Reading an antibody interface against the bacterial protein ThiS

ThiS is a small bacterial sulfur carrier in thiamine biosynthesis. The site modelled here covered a face of its strands, neighbouring loops and helices, and its glycine-rich C-terminal tail.

Target sequence: MIRVNGESFDFKDINLKELLLKLQYDSSKVAIELNEEIVSKNDYEKVIIKDDDKLEVVSFVGGG

Starting antibody Fv: VH: QVQLVQSGAEVKKPGSSVKVSCKASGGFSKFVAYSWVRQAPGQGLEYLGYIMTVIDDARYNQKFKGRVTITADKSTSTAYMELSSLRSEDTAVYYCARIELTPPDEHNPDYWGQGTMVTVSS VL: DVVMTQSPLSLPVTLGQPASISCRSSQSLVDGHGYTLLYWFQQRPGQSPRRLIYKGSNRDSGVPDRFSGSGSGTDFTLKISRVEAEDVGVYYCMQDLKDPSTFGQGTKLEIK

All structures and outcomes were inferred from a computational model, not measured. Numbering runs sequentially along each chain, with antibody residues labelled VH or VL; all others belong to ThiS. Each step was made on the baseline, the best design up to that point.

Step 1 combined VH p.Met52Gly, VH p.Leu101Gly and VL p.Asp96Gly. The methionine had rested against Ala31 and Phe60, the leucine against Val58 and Phe60, and the aspartate against Val61, with a hydrogen bond to the Gly64 backbone. Predicted affinity fell sharply. The model could not place the antibody reliably, probably because so much contact surface had gone.

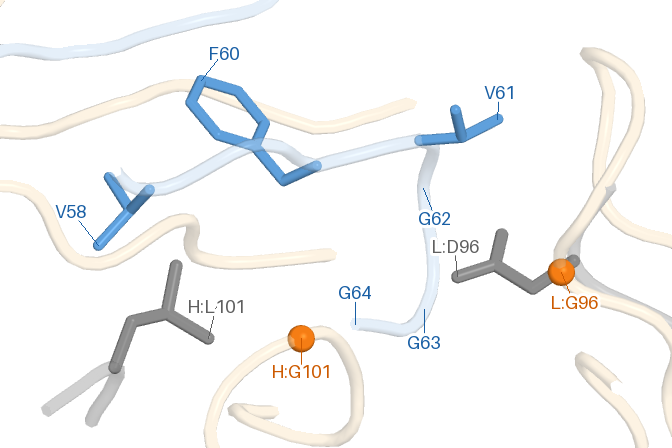
VL p.Asp96Gly and VH p.Leu101Gly overlaid on the earlier pose near Val58, Phe60 and the tail, with old side chains gray, new ones orange and target residues blue. Each close-up shows one of several predicted models, with close polar atoms joined by dashes; some don't hold up in repeat predictions, and the text doesn't count them.

Step 2, VH p.Glu106Pro, replaced a glutamate that only grazed Ser59. Predicted binding was essentially unchanged. Proline made no lasting target contact, suggesting that the position contributed little.

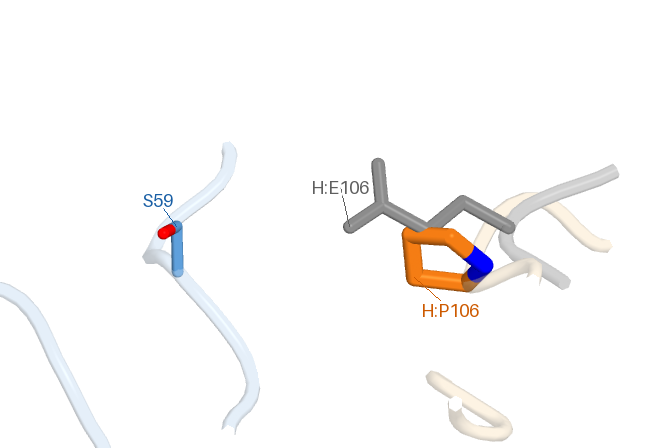
VH p.Glu106Pro beside target Ser59.

In step 3, VH p.Met52Ser came with VH p.Ile55Asp and VL p.Gly32Ser. The methionine had touched Ala31 and Phe60, the isoleucine Ala31 and Lys41, and the glycine, faintly, Gln24. By the model, this variant was much less likely to bind. No dependable pose emerged. Polar groups plausibly suited the nonpolar patch around Ala31 poorly, though no replacement was tested alone.

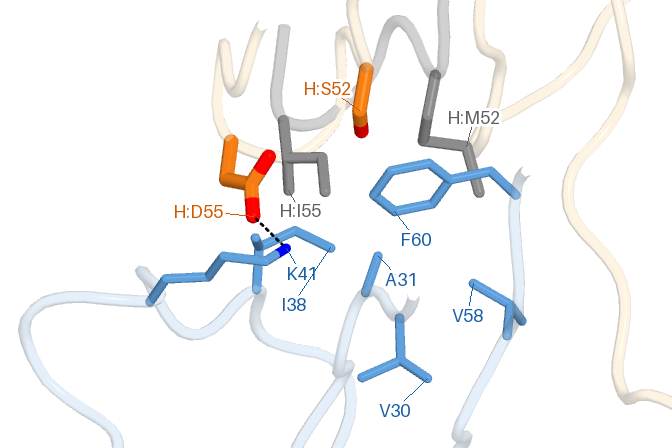
VH p.Ile55Asp and VH p.Met52Ser with target Ala31, Lys41 and Phe60.

Step 4 was VL p.Ser101Phe, at a serine that skimmed Val61 through Gly63. Predicted affinity held about level. The ring reached Phe60, but VH Tyr50 lost its hydrogen bond to that residue's backbone and VH Tyr47 left Gly62, so gains and losses may have cancelled.

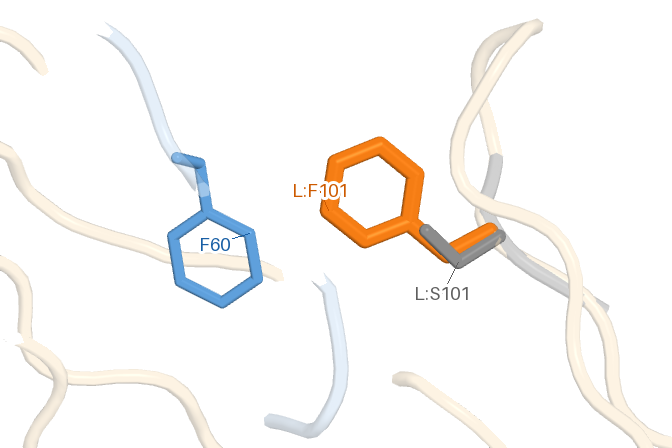
VL p.Ser101Phe near target Phe60, with the old binder overlaid on the new pose.

Step 5 introduced VL p.Gly32Thr where glycine had brushed Gln24. Predicted binding was neither clearly stronger nor weaker. Threonine lay against Gln24 and hydrogen-bonded to its backbone, while VH Arg59 lost a hydrogen bond to Ser28, perhaps an even trade.

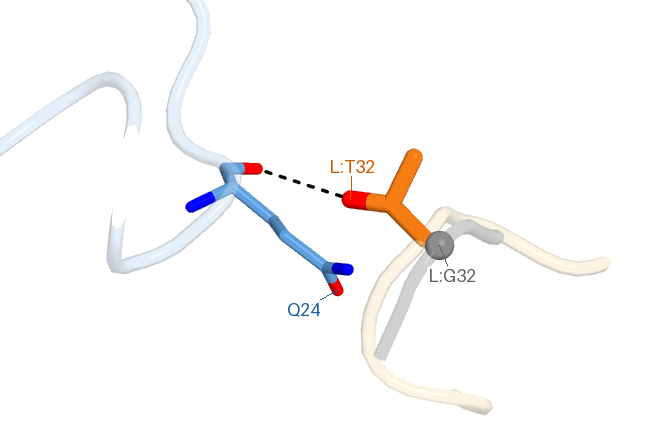
VL p.Gly32Thr beside target Gln24.

Step 6 grouped VH p.Ile55Ser, VL p.Asp96Phe and VL p.Asp99Ala. The isoleucine had contacted Ala31 and Lys41, VL Asp96 had held Val61 and Gly64, and VL Asp99 had formed a salt bridge with Lys29. Predicted binding was greatly reduced. With no trustworthy pose, lost nonpolar contact and crowding of the tail remained only possible explanations.

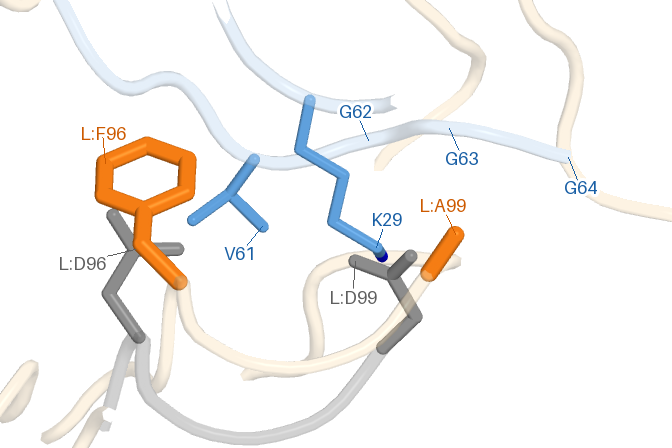
VL p.Asp96Phe and VL p.Asp99Ala with target Lys29 and Val61 through Gly64.

Step 7, VL p.Tyr39Arg, changed a tyrosine in slight contact with Gly64. The model found binding about as likely as before. Arginine merely skirted Gly62 through Gly64, so apparently neither long side chain gripped the tail in this setting.

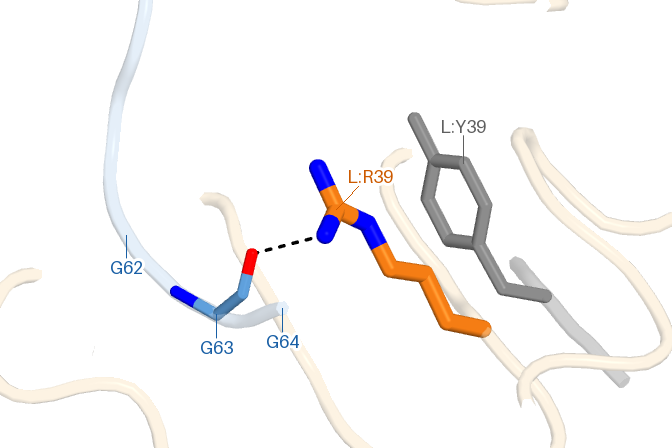
VL p.Tyr39Arg near target Gly62, Gly63 and Gly64.

Step 8 joined VH p.Tyr50Met, VH p.Met52Phe and VL p.His33Asn. The tyrosine had lined Phe60 through Gly62, the methionine had met Ala31 and Phe60, and the histidine had touched Gln24 and Tyr25 while hydrogen-bonding to the Leu23 backbone. Predicted binding was weaker. The pose was uncertain, leaving the cause unresolved, although shape may have mattered as well as hydrophobicity.

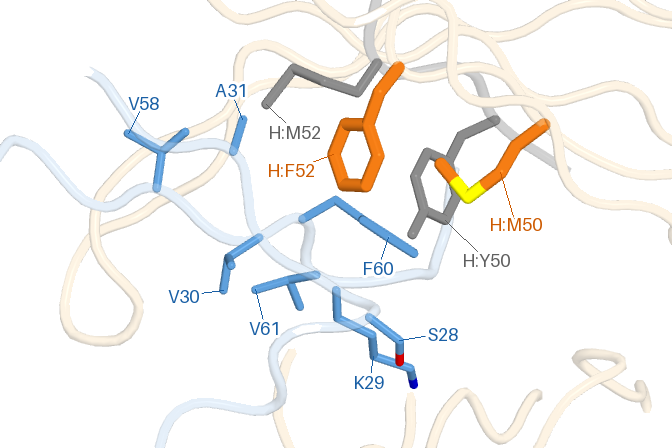
VH p.Met52Phe and VH p.Tyr50Met with target Ala31, Phe60 and Val61.

Step 9 was VH p.Asp110Val, at a CDR-H3 aspartate with no persistent target contact. Predicted affinity rose substantially, and this became the baseline. Valine itself only brushed Gly63 and Gly64, but VH Asn108 now hydrogen-bonded to the Gly64 backbone and VL Tyr39 met Gly63, while some contacts with Phe60 and Gly62 were lost. Gly64 ends the chain and so bears a carboxylate. Removing a nearby negative charge probably let the tail settle in.

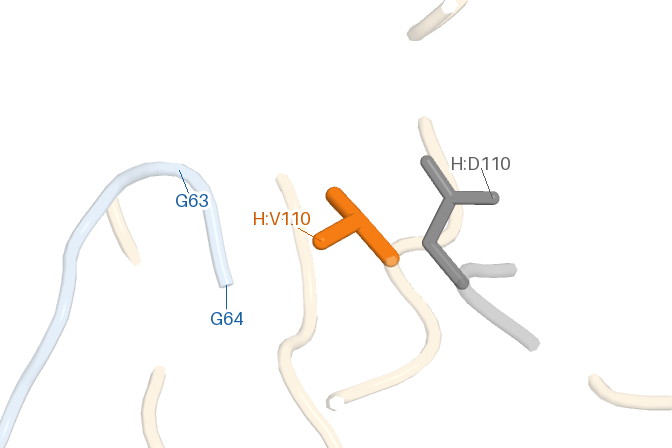
VH p.Asp110Val beside target Gly63 and Gly64.

Step 10, VH p.His107Lys, altered another CDR-H3 residue without a stable target contact. Predicted affinity fell. Lysine found no partner either, yet VH Met52 and VH Ile55 lost Ala31 as CDR-H3 gained contacts elsewhere. The effect was presumably indirect, through the loop's conformation.

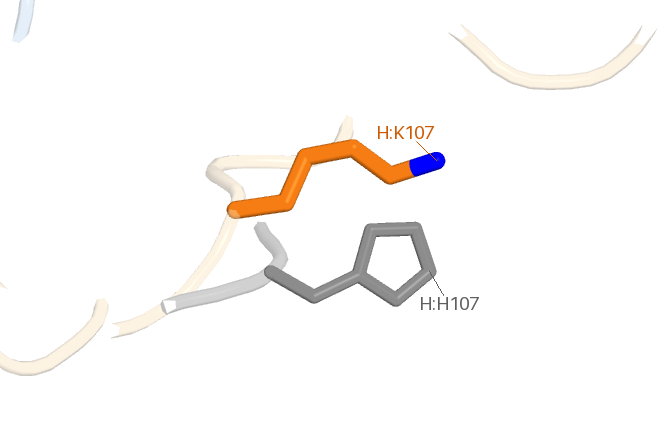
VH p.His107Lys, with no target residue close enough to draw.

Step 11 combined VL p.Tyr39Asp, VL p.Lys55Gly and VL p.Asp96Ser. The tyrosine had lain against Gly63 and Gly64, the lysine had grazed Gly64, and the aspartate had touched Val61 and hydrogen-bonded to the Gly62 backbone. Predicted binding was reduced. VL Asp39 scarcely reached Gly62, VL Gly55 had no regular contact, and VL Ser96 touched Gly62 while its backbone hydrogen-bonded to Lys29. A less snug, less positive pocket for the tail's end could explain the joint result.

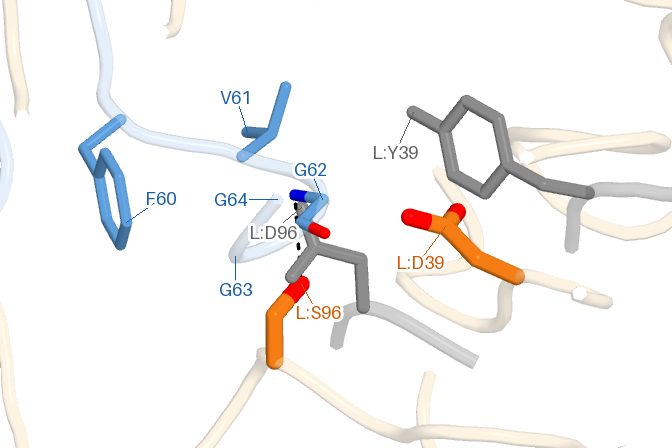
VL p.Asp96Ser and VL p.Tyr39Asp with target Phe60 through Gly64.

Step 12 brought together VH p.Ser29Val, VL p.Lys98Glu and VL p.Asp99Leu. Only the aspartate had engaged ThiS consistently, through its salt bridge to Lys29. Predicted binding was improved, and all three replacements entered the baseline. None of the new residues held a lasting contact, but the VL Leu97 backbone hydrogen-bonded to Lys29, VH Lys30 gained a salt bridge to Glu56, and VL Tyr39 reached Val61. The antibody may have seated itself differently, though no single replacement could be credited.

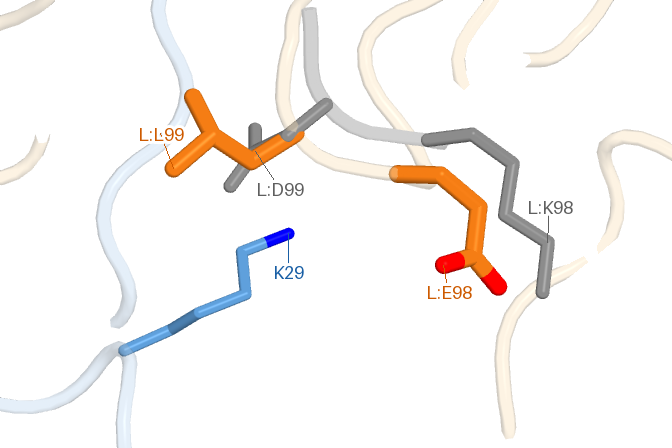
VL p.Asp99Leu and VL p.Lys98Glu near target Lys29.

Step 13, VH p.Ser35Ala, concerned a serine in light contact with Phe60 and Gly62. Predicted binding was much weaker. Alanine still grazed Gly62, but contacts around the tail rearranged and VL Tyr39 lost Val61. The hydroxyl may have organised this pocket; the contacts alone did not explain so large a drop.

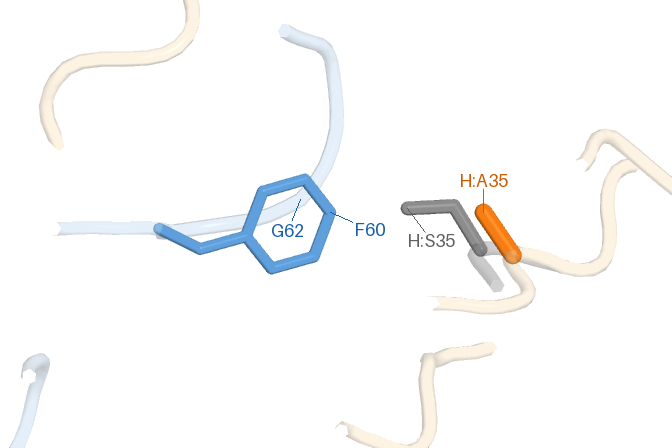
VH p.Ser35Ala with target Phe60 and Gly62.

In step 14, VH p.Tyr50Thr replaced a ring that leaned on Phe60. The variant was less likely to bind, by the model. Threonine kept Phe60 and added a hydrogen bond to the Gly62 backbone, but VH Ala33 lost Phe60 and VH Met52 lost Val30. The larger ring probably supported the surrounding fit better.

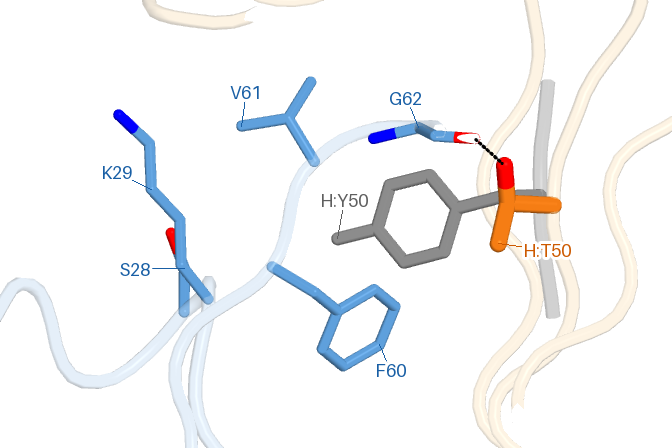
VH p.Tyr50Thr with target Phe60, Val61 and Gly62.

Step 15 made VH p.Leu101Asp at a leucine sitting against Val58. Predicted affinity dropped steeply. Aspartate still touched Val58, while VH Tyr50 lost Phe60 and the salt bridge from VH Lys30 to Glu56 disappeared. Placing a carboxylate against a nonpolar surface likely cost hydration without offering a partner in return.

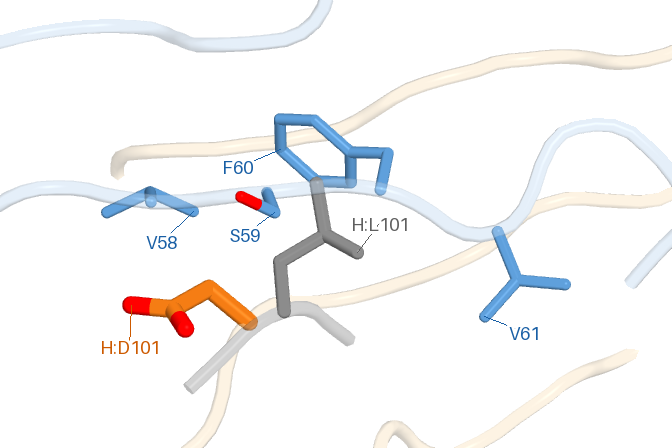
VH p.Leu101Asp beside target Val58 through Val61.

Step 16, VH p.Val54Phe, changed a valine nestled against Ile38. The result was a large fall in predicted affinity. Phenylalanine met Ala31 and Val58 instead, VH Phe31 lost Ala31, and VH Lys30 lost its bridge to Glu56. The ring apparently competed for space that a neighbour already filled.

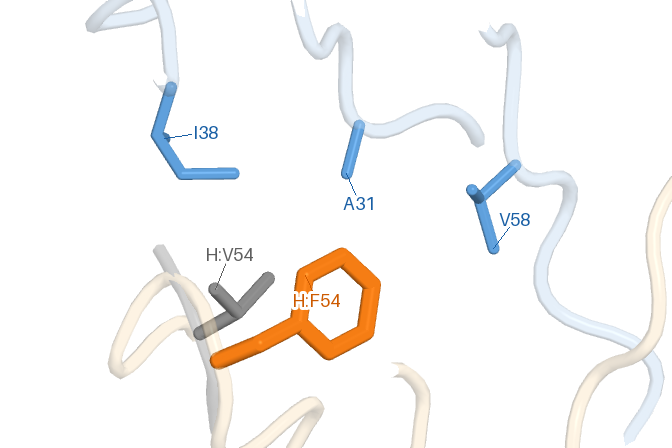
VH p.Val54Phe with target Ala31, Ile38 and Val58.

Step 17 was VL p.Tyr39Asn, at a tyrosine that now spanned Val61, Gly63 and Gly64. Predicted binding weakened. Asparagine kept only a glancing contact with Gly63, and VH Asn108 no longer lay against Gly64. Since arginine had been tolerated on an earlier baseline, lost reach seemed a reasonable explanation.

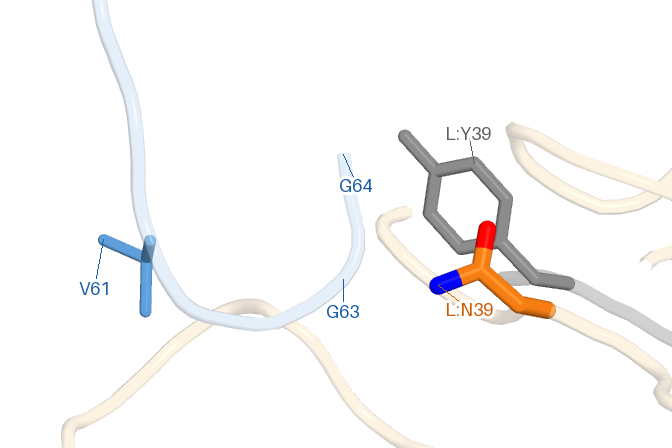
VL p.Tyr39Asn near target Val61, Gly63 and Gly64.

Step 18, VH p.Arg59Lys, exchanged an arginine lying near the similarly charged Lys41. Predicted affinity hardly moved, and the baseline stayed. Lysine touched Ser28 but remained close to Lys41, presumably leaving the electrostatics much the same.

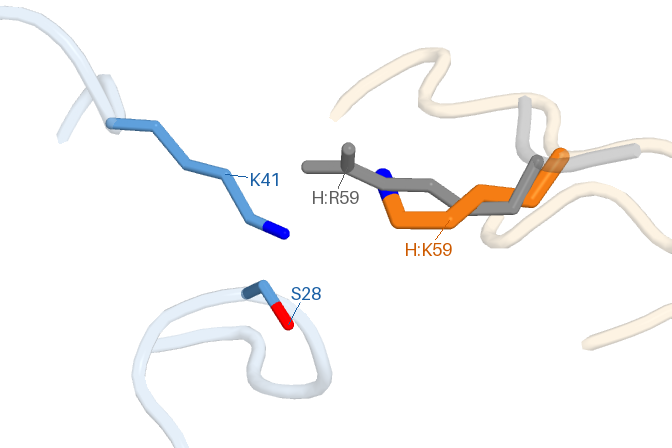
VH p.Arg59Lys with target Ser28 and Lys41.

The best design came from step 12 and carried VH p.Ser29Val, VH p.Asp110Val, VL p.Lys98Glu and VL p.Asp99Leu. Its predicted binding was much stronger than the starting antibody's, with moderate confidence in the modelled interface.

Final sequences: VH: QVQLVQSGAEVKKPGSSVKVSCKASGGFVKFVAYSWVRQAPGQGLEYLGYIMTVIDDARYNQKFKGRVTITADKSTSTAYMELSSLRSEDTAVYYCARIELTPPDEHNPVYWGQGTMVTVSS VL: DVVMTQSPLSLPVTLGQPASISCRSSQSLVDGHGYTLLYWFQQRPGQSPRRLIYKGSNRDSGVPDRFSGSGSGTDFTLKISRVEAEDVGVYYCMQDLELPSTFGQGTKLEIK

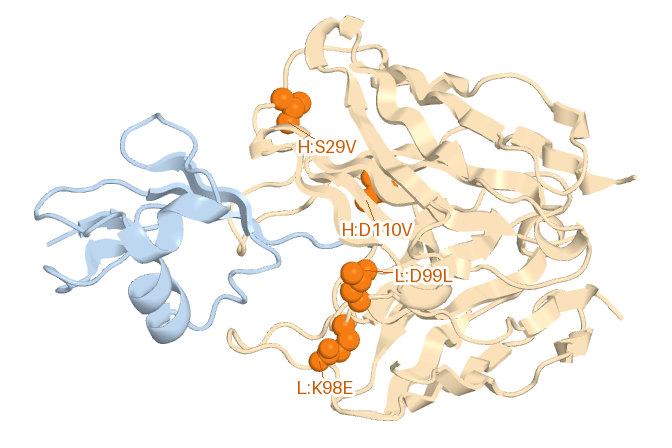
The whole final complex, with ThiS pale blue, the antibody pale orange and side chains that differ from the start as orange spheres.

Across the strand face and Phe60, the predictions favoured nonpolar side chains of fitting size: leucine over aspartate at VH 101 against Val58, compact valine over phenylalanine at VH 54 against Ile38, and tyrosine over threonine at VH 50 against Phe60. VH Phe31, VH Met52 and VH Ile55 completed that patch, although the first was never varied and the others changed only in combinations. Salt bridges from VH Lys30 to Glu33 and Glu56, and from VH Asp57 to Lys41, flanked it but were not tested directly.

Around the tail, the predictions favoured uncharged valine at VH 110, serine's hydroxyl at VH 35 and a long side chain such as tyrosine at VL 39, with VH Asn108, VL Arg51 and VL Asp96 hydrogen-bonding to the target backbone. The salt bridge to Lys29 appeared dispensable. By the model, the things to avoid were an acidic residue at VH 110 or against Val58, extra bulk at VH 54, lysine at VH 107, and trimming the side chains that lined the tail.